# Tuning a nanobody against 6-carboxy-5,6,7,8-tetrahydropterin synthase

The starting design is a nanobody lying across strands and neighbouring loops of bacterial 6-carboxy-5,6,7,8-tetrahydropterin synthase.

Starting design: QVQLVETGGGLVQPGGSLRLSCTASGFTFSTKFMTWYRQAPGKQRELVAVINSKGDSINYTDSVRGRFTISRDNTKNMVYLQMNSLKPEDTAVYYCNVAFDDSWGQGTQVTVSS

Target: MYAVAVEREFIARHALGGDAPAAEQAPHAHAYRVECRVSGPRLDGQGYLVDLDRLAAALEAAIAGLRDRLLNELAEFRGVNPSLEHLARVVCARVRASGTVPEGCRLAVTAWESRQAWASFAEDG

Predicted complex (target, then binder):
């Protein structure tokens, strides 16, 4: 299996829901890193799994609608806590919708809000 | 090898101002997001402000928005925090950090005393 990835960092805000302390229920900012990883068994005639410039543009487009926003206000987060897991899912869905990822390729998005802790969401092609 | 040195803390009256500086070394500063955190006695460290690598995307925790300004100088490898209209609840040790890094400096004490 071949794999390529692109990554971006961005700033967004969220508020913790549920039984979090009242101070943490107020909106607060995080720096996020997201990696968009494509893997698959075959390369094209030029030896590429996917056009990396197009994949990078798709990732940038996916996070542009998240950047500097309060994630809780976005439709994709309606009714759910904007957890790192849901962030990864939302970015993955946006990149898939771009049409950049070839059929038969797996798309995985991994998101970090700290050095050592991450969440990921993946879809097979 | 990430080294971060915070300066500019001190004792100030409510309503006063301070400017914190952070000198960074041991990494490619111009490609990294930078943050300010603070930790009050008996509390967990909390994010105060964050700035992207170019300095054109910035955010703050709500309690300091409109009073604090984060900035950076990529030619000097420095990040700053201008703190205006200081309140007693701003009393804490302030740390700068590279986003997604677990290396910390000693921090700088800010005390706002009425």
């Amino acid at each position: 299996m071949y794999a390529v990835a692109v990554e971006r960092e961005f700033i967004a805000r969220h508020a913790l829901g549920g039984d979090a302390p009242a101070a943490e229920q107020a909106p607060h900012a995080h720096a996020y890193r997201v990696e968009c990883r494509v893997s698959g068994p075959r390369l094209d005639g030029q030896g590429y799994l996917v056009d990396l410039d197009r994949l990078a543009a798709a990732l940038e487009a996916a996070i542009a609608g998240l950047r500097d926003r309060l994630l809780n206000e976005l439709a994709e987060f309606r009714g759910v806590n904007p957890s790192l897991e849901h962030l990864a899912r939302v970015v993955c869905a946006r990149v898939r919708a771009s049409g950049t990822v070839p059929e038969g390729c797996r798309l995985a998005v991994t998101a970090w809000e700290s050095r050592q802790a991450w969440a990921s969401f993946a879809e097979d092609g | 090898q990430v080294q971060l040195v915070e300066t500019g803390g001190g004792l100030v009256q409510p309503g006063g101002s301070l400017r914190l500086s952070c000198t960074a070394s041991g990494f490619t500063f111009s490609t990294k997001f930078m943050t300010w955190y603070r930790q009050a006695p008996g509390k967990q460290r909390e994010l105060v402000a964050v700035i992207n690598s170019k300095g054109d995307s910035i955010n703050y925790t709500d309690s300091v928005r409109g009073r604090f300004t984060i900035s950076r100088d990529n030619t000097k490898n420095m990040v700053y925090l201008q703190m205006n209209s200081l309140k007693p609840e701003d009393t804490a040790v302030y740390y700068c950090n590279v986003a997604f890094d677990d290396s910390w400096g000693q921090g700088t004490q800010v005390t706002v005393s009425s």

Numbering is sequential along each chain, not antibody-style. The binder's Phe33 (CDR1) rests on the target strand from Glu9 to Ile11, CDR2 covers target Ile11 and reaches Asp68, and Phe100 (CDR3) nestles among several strands. All structures and effects on binding here are computed predictions, not measurements. Each step mutates the working design, the best binder so far.

## 1. Asp101 to Gly

Asp101 only grazes target Arg115. Would you expect glycine here to push affinity up or down?

Down, by prediction, and the binder cannot be placed reliably. With so little contact to lose, a floppier CDR3 may be responsible.

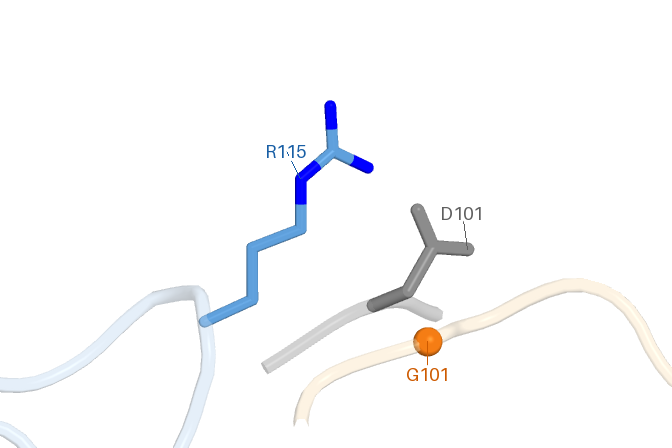
Asp101 to Gly near target Arg115, with the old side chain gray, the new orange and the target blue. Each close-up shows one of several predicted models, with close polar atoms joined by dashes; a bond that most other predictions lack is treated as absent in the text.

## 2. Asp56 to Ser, Ala99 to His, Asp102 to Ala

Asp56 has no steady partner, Ala99 brushes target Ala31, and Asp102 rests against target Arg115. What do these mutations mean for engagement?

Probably weaker engagement, the prediction says. The pose is uncertain, and no single mutation can be blamed.

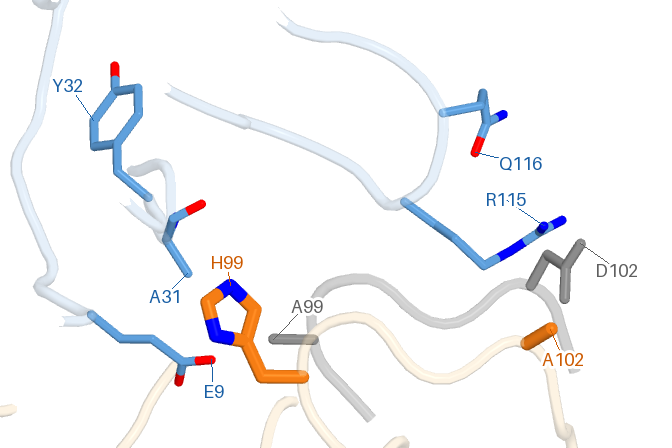
Ala99 to His and Asp102 to Ala near target Ala31 and Arg115.

## 3. Thr31 to Ile, Asp102 to Ala

Thr31 makes no lasting contact, while Asp102 meets target Arg115. Is the pair positive, negative or null for affinity?

Negative, as computed, with no dependable pose. Losing Asp102, shared with step 2, is a possible cause.

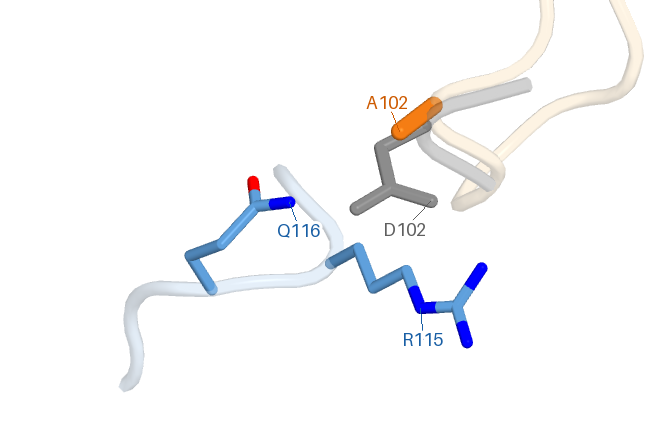
Asp102 to Ala near target Arg115 and Gln116.

## 4. Phe100 to Gly

Phe100 touches target Glu9, Ala31, Tyr32, Arg33, Trp112, Glu113 and Ser114. In which direction does glycine push binding?

Predicted binding falls steeply, and the placement becomes unclear. Removing the ring probably empties a central packing site.

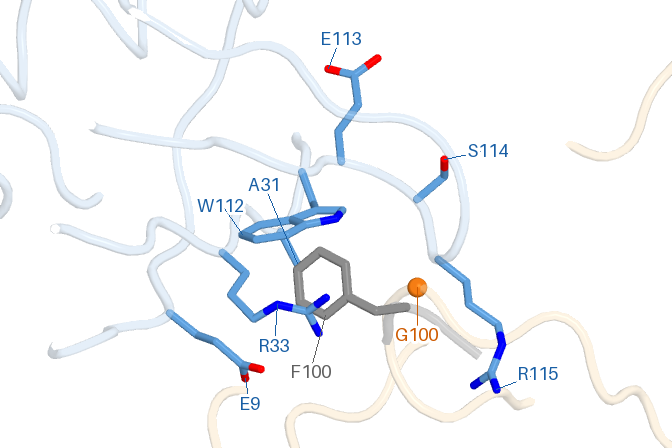
Phe100 to Gly, overlaid on the earlier pose, near target Ala31, Arg33 and Trp112.

## 5. Asn59 to Met

Asn59 lies against target Ile11, Arg13 and Ala29. Is there any benefit from methionine?

None: it is a large predicted liability here. Without a trustworthy pose, contacts cannot explain why.

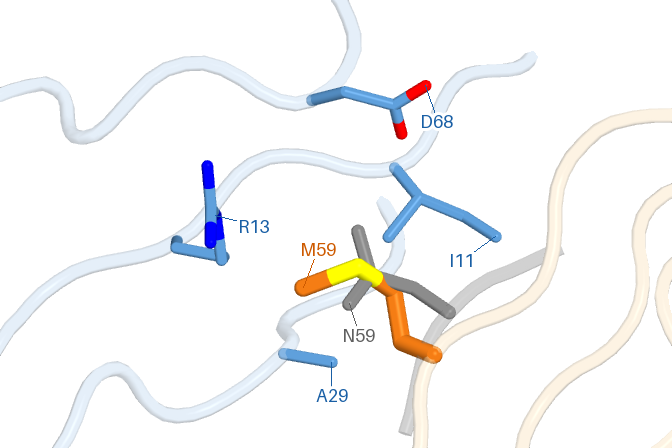
Asn59 to Met near target Ile11, Arg13 and Ala29.

## 6. Ser57 to Arg, Asp102 to Glu

Ser57 hydrogen-bonds to target Asp68, and Asp102 touches target Arg115. Do these longer side chains move affinity up or down?

Far down in the prediction, leaving the pose unresolved. The charges look complementary, so added bulk may be the trouble.

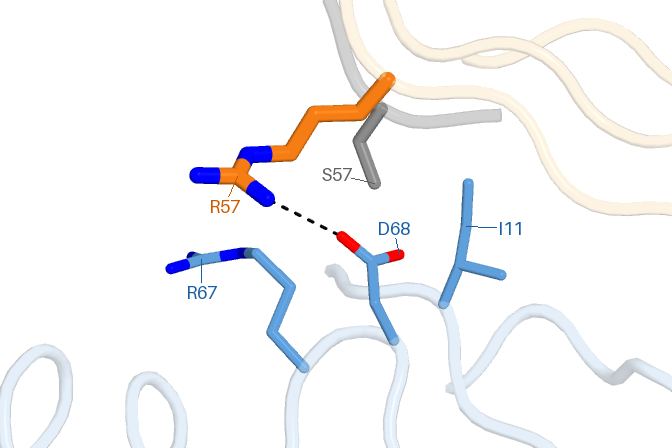
Ser57 to Arg near target Ile11, Arg67 and Asp68.

## 7. Phe33 to Trp, Asn59 to Thr, Phe100 to Met

Phe33 covers target Glu9 to Ile11, Asn59 also meets that isoleucine, and Phe100 sits by target Trp112. What happens to engagement?

It is predicted to be much weaker, with no reliable placement. Disturbing several packing sites together obscures which matters. The starting design remains the working design.

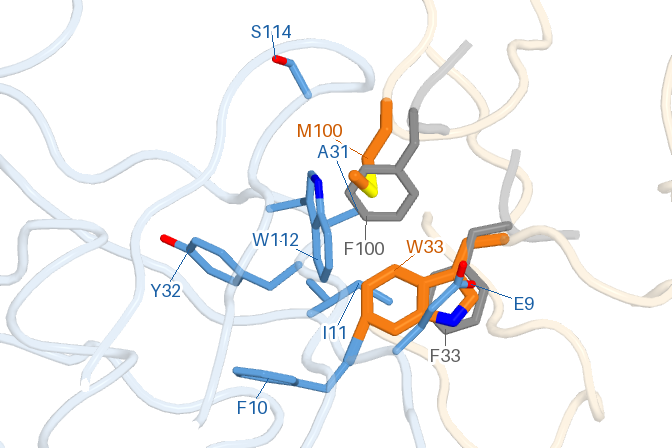
Phe33 to Trp and Phe100 to Met near target Glu9, Ile11 and Trp112.

## 8. Phe33 to Ile, Asn52 to Gly, Ser53 to Pro

Phe33 lies on that same strand, Asn52 skims target Ile11, and Ser53 has no steady contact. How would you rate this trio for affinity?

Positive, by prediction, and all three carry forward. Ile33 makes a backbone hydrogen bond to target Glu9 and also reaches target Ala31. Binder Lys32 and Lys54 gain salt bridges to target Glu9 and Glu60 respectively, though Asn59 loses some packing. Smaller side chains may let the loops settle closer.

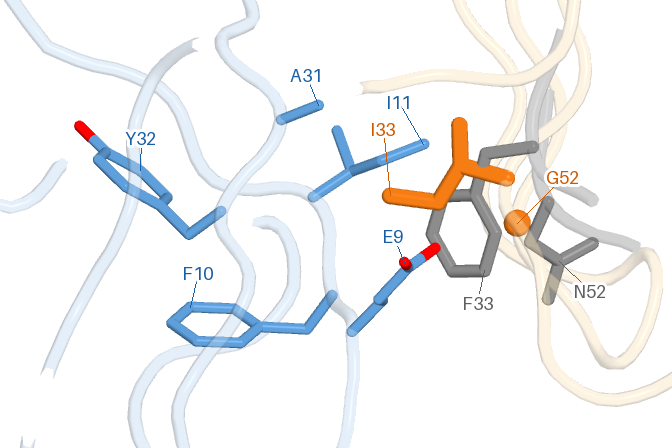
Phe33 to Ile and Asn52 to Gly near target Glu9, Phe10 and Ile11.

## 9. Ile33 to Arg, Asp56 to Ser

Ile33 holds the target strand at Glu9, while Asp56 grazes target Asp68. Which way does this pair push binding?

Sharply downward, as modelled, with no clear pose. Long, charged arginine probably suits this snug site poorly, though it is not tested alone.

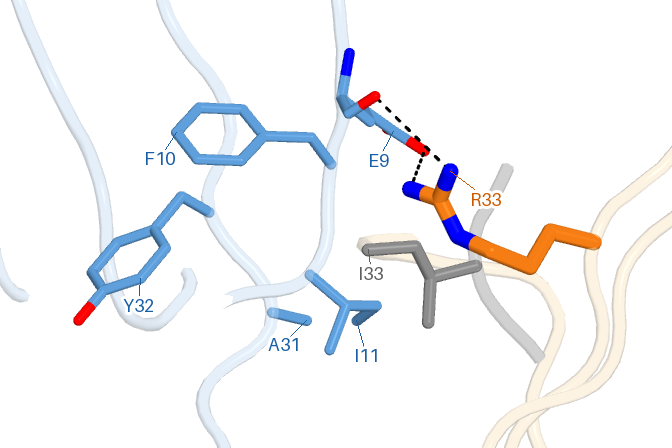
Ile33 to Arg near target Glu9, Ile11 and Ala31.

## 10. Ile33 to Val

Ile33 contacts target Glu9, Phe10, Ile11 and Ala31. Does trimming it to valine bring any benefit?

Yes, a predicted benefit, and valine is kept. It retains the backbone hydrogen bond and the packing from target Glu9 to Ile11. No new contact explains the gain.

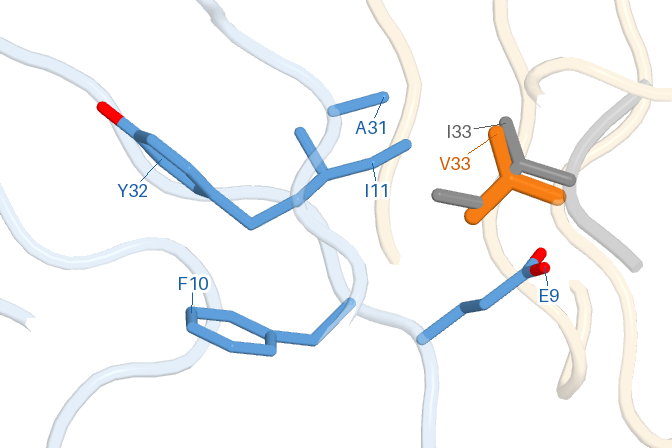
Ile33 to Val near target Glu9, Phe10 and Ile11.

## 11. Thr31 to Ile, Ala99 to His

Thr31 just reaches target Glu9, and Ala99 brushes target Ala31. Will enlarging both send affinity up or down?

Up, by computation, and both join the working design. Ile31 leans on target Arg8, while His99 presses against target Ala31 and makes a backbone hydrogen bond to target Arg115. They likely fill spare room. Both appeared in earlier losing combinations, so context seems to matter.

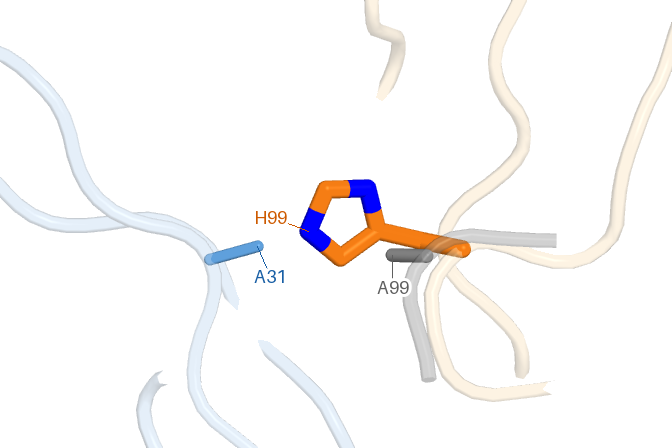
Ala99 to His near target Ala31.

## 12. Lys32 to Arg, Lys54 to Glu

Lys32 pairs with target Glu9. Lys54 pairs with Glu60 on a target helix and touches target Arg67. What follows for engagement?

Probably no change, as predicted, so the lysines stay. Arg32 keeps its salt bridge but nears target Arg33, a like charge. Glu54 bridges to target Arg67 instead, apparently an even trade.

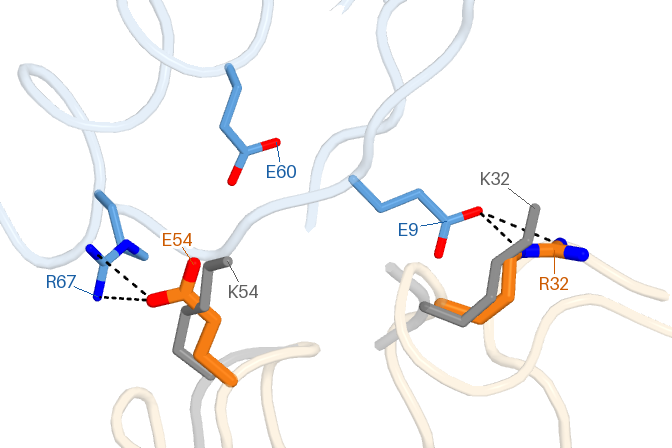
Lys32 to Arg and Lys54 to Glu near target Glu9, Glu60 and Arg67.

## 13. Val33 to Phe, Asp101 to Ser

Val33 and Asp101 make backbone hydrogen bonds to target Glu9 and Arg115 respectively. Are these mutations positive, negative or null?

Strongly negative for predicted affinity, with the pose in doubt. The ring may crowd the strand, although serine could contribute.

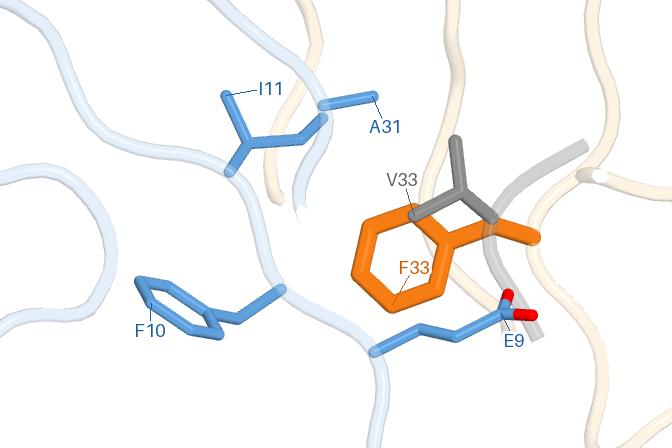
Val33 to Phe near target Glu9, Ile11 and Ala31.

## 14. Ser57 to Arg

Ser57 sits against target Ile11 and Asp68. Where does arginine alone push binding?

Far downward in the prediction, and no convincing pose emerges. Together with step 6, this suggests too little room for arginine, despite the nearby acid.

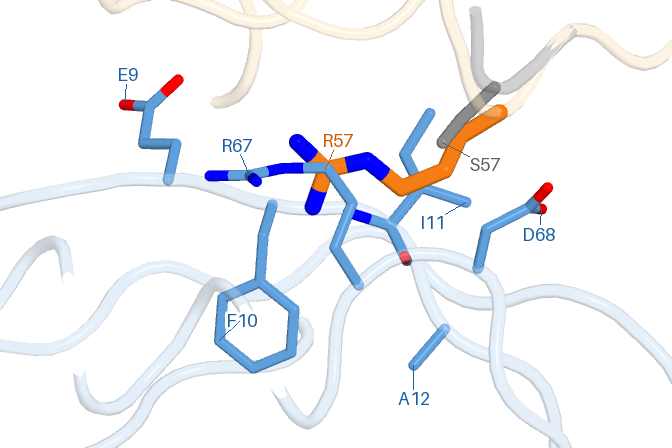
Ser57 to Arg, overlaid on the earlier pose, near target Ile11 and Asp68.

## 15. Val33 to Ile, Asp102 to Ala

Val33 now touches target Glu9, Ile11 and Ala31, and Asp102 forms a salt bridge with target Arg115. Any benefit from changing both?

Yes, predicted binding improves, and both are kept. Ile33 adds contact with target Phe10, and Ser57 hydrogen-bonds to target Asp68, although Asp56 now lies near that like charge. Ala102 gives up the salt bridge, which the gains perhaps outweigh. Since valine beats isoleucine in step 10, isoleucine cannot simply take the credit.

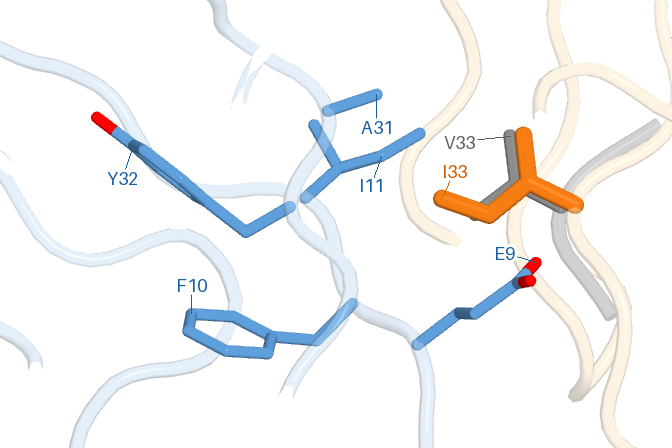
Val33 to Ile near target Glu9, Phe10 and Ile11.

## 16. Pro53 to Arg, Ala102 to Pro

Pro53 skims target Glu9, and Ala102 scarcely meets target Arg115. Do you expect affinity to rise or fall?

It is predicted to fall a long way. Arg53 bridges to target Glu60 but approaches target Arg8 and Arg67, and Ile31 loses its packing. Pro102 rests on target Arg115. Repulsion between arginines may outweigh the new contacts.

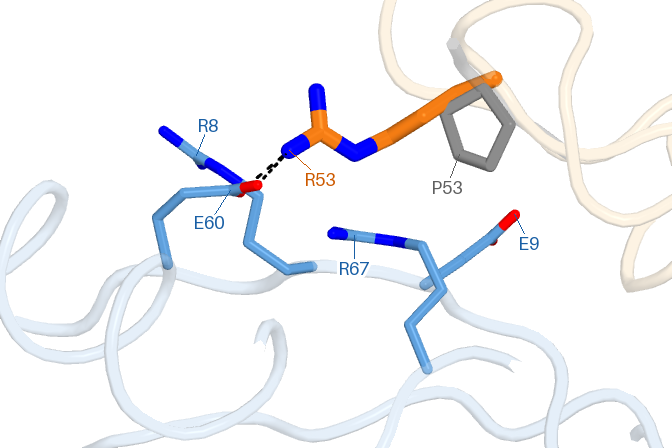
Pro53 to Arg near target Arg8, Glu60 and Arg67.

## 17. His99 to Pro, Ala102 to Asp

His99 lies against target Ala31, and Ala102 grazes target Arg115. What is the consequence for engagement?

Much weaker engagement is expected. Asp102 contacts target Arg115, but Pro99 has no steady partner and Asp101 loses its backbone hydrogen bond to that arginine. Proline may distort CDR3.

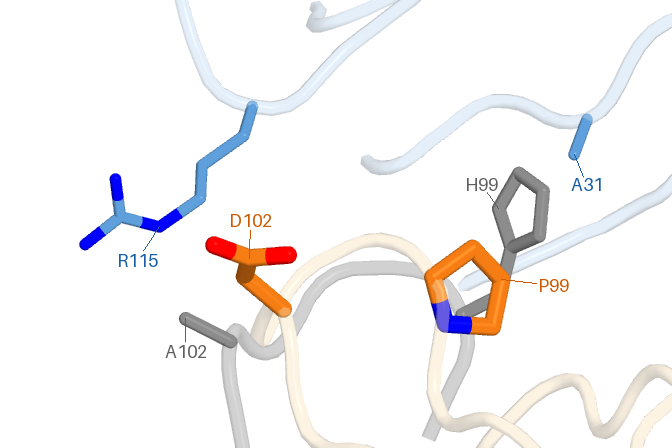
His99 to Pro and Ala102 to Asp near target Ala31 and Arg115.

## 18. Asp56 to Ser, Asn59 to Met

Asp56 sits near target Asp68, and Asn59 lightly touches target Ile11 and Ala29. Would you rate the pair positive, negative or null?

Positive for predicted affinity, and both are kept. Ser56 removes a likely repulsion, while Met59 settles against those two nonpolar residues. Methionine's loss in step 5 suggests that it needs the remodelled loops or the accompanying serine.

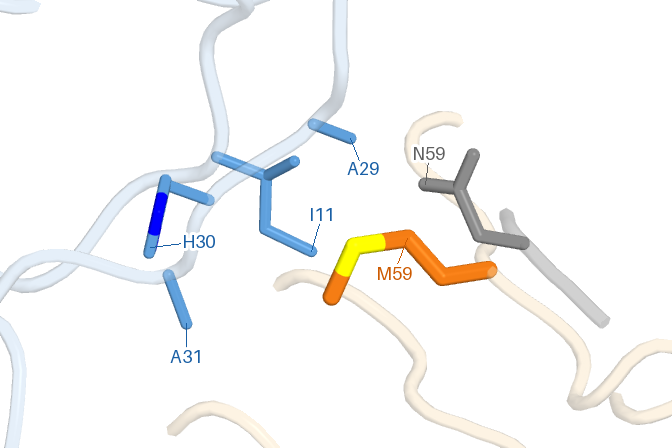
Asn59 to Met near target Ile11 and Ala29.

## What this target wants

Step 18 gives the best design overall, with a confidently modelled interface and far better predicted binding than the start. It carries Ile31, Ile33, Gly52, Pro53, Ser56, Met59, His99 and Ala102.

Final design: QVQLVETGGGLVQPGGSLRLSCTASGFTFSIKIMTWYRQAPGKQRELVAVIGPKGSSIMYTDSVRGRFTISRDNTKNMVYLQMNSLKPEDTAVYYCNVHFDASWGQGTQVTVSS

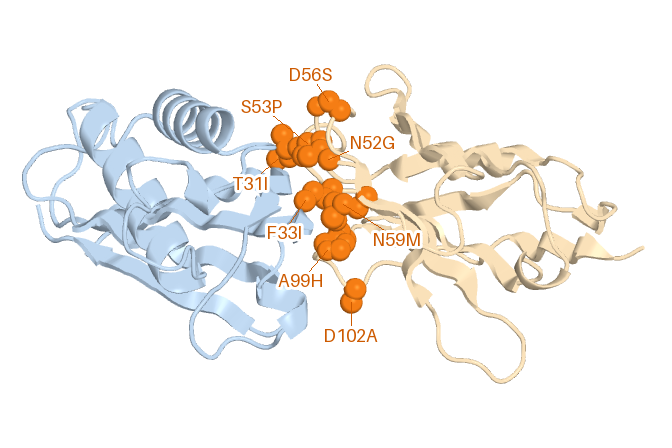
The final complex, with the target pale blue, the binder pale orange and side chains that differ from the start as orange spheres.

The predictions favor an interface built on two binder positions: aromatic Phe100 beside target Tyr32 and Trp112, and a compact, branched isoleucine or valine at 33, with a backbone hydrogen bond to target Glu9. Ile31, Met59 and His99 extend the packing to target Arg8, Ile11 and Ala31 respectively, though each succeeds only in combination.

Around this core, the predictions favor a positive residue at binder position 32 facing target Glu9, a charge at 54 paired with target Glu60 or Arg67, and small, neutral serines at 56 and 57 near target Asp68. A salt bridge from position 102 appears dispensable once the rest is in place.

They disfavor glycine at binder positions 100 and 101 and arginine at 57. Combined mutations also warn against bulky residues at 33, arginine at 53 and proline at 99. A nearby opposite charge seems insufficient when a side chain lacks room or also meets like charges.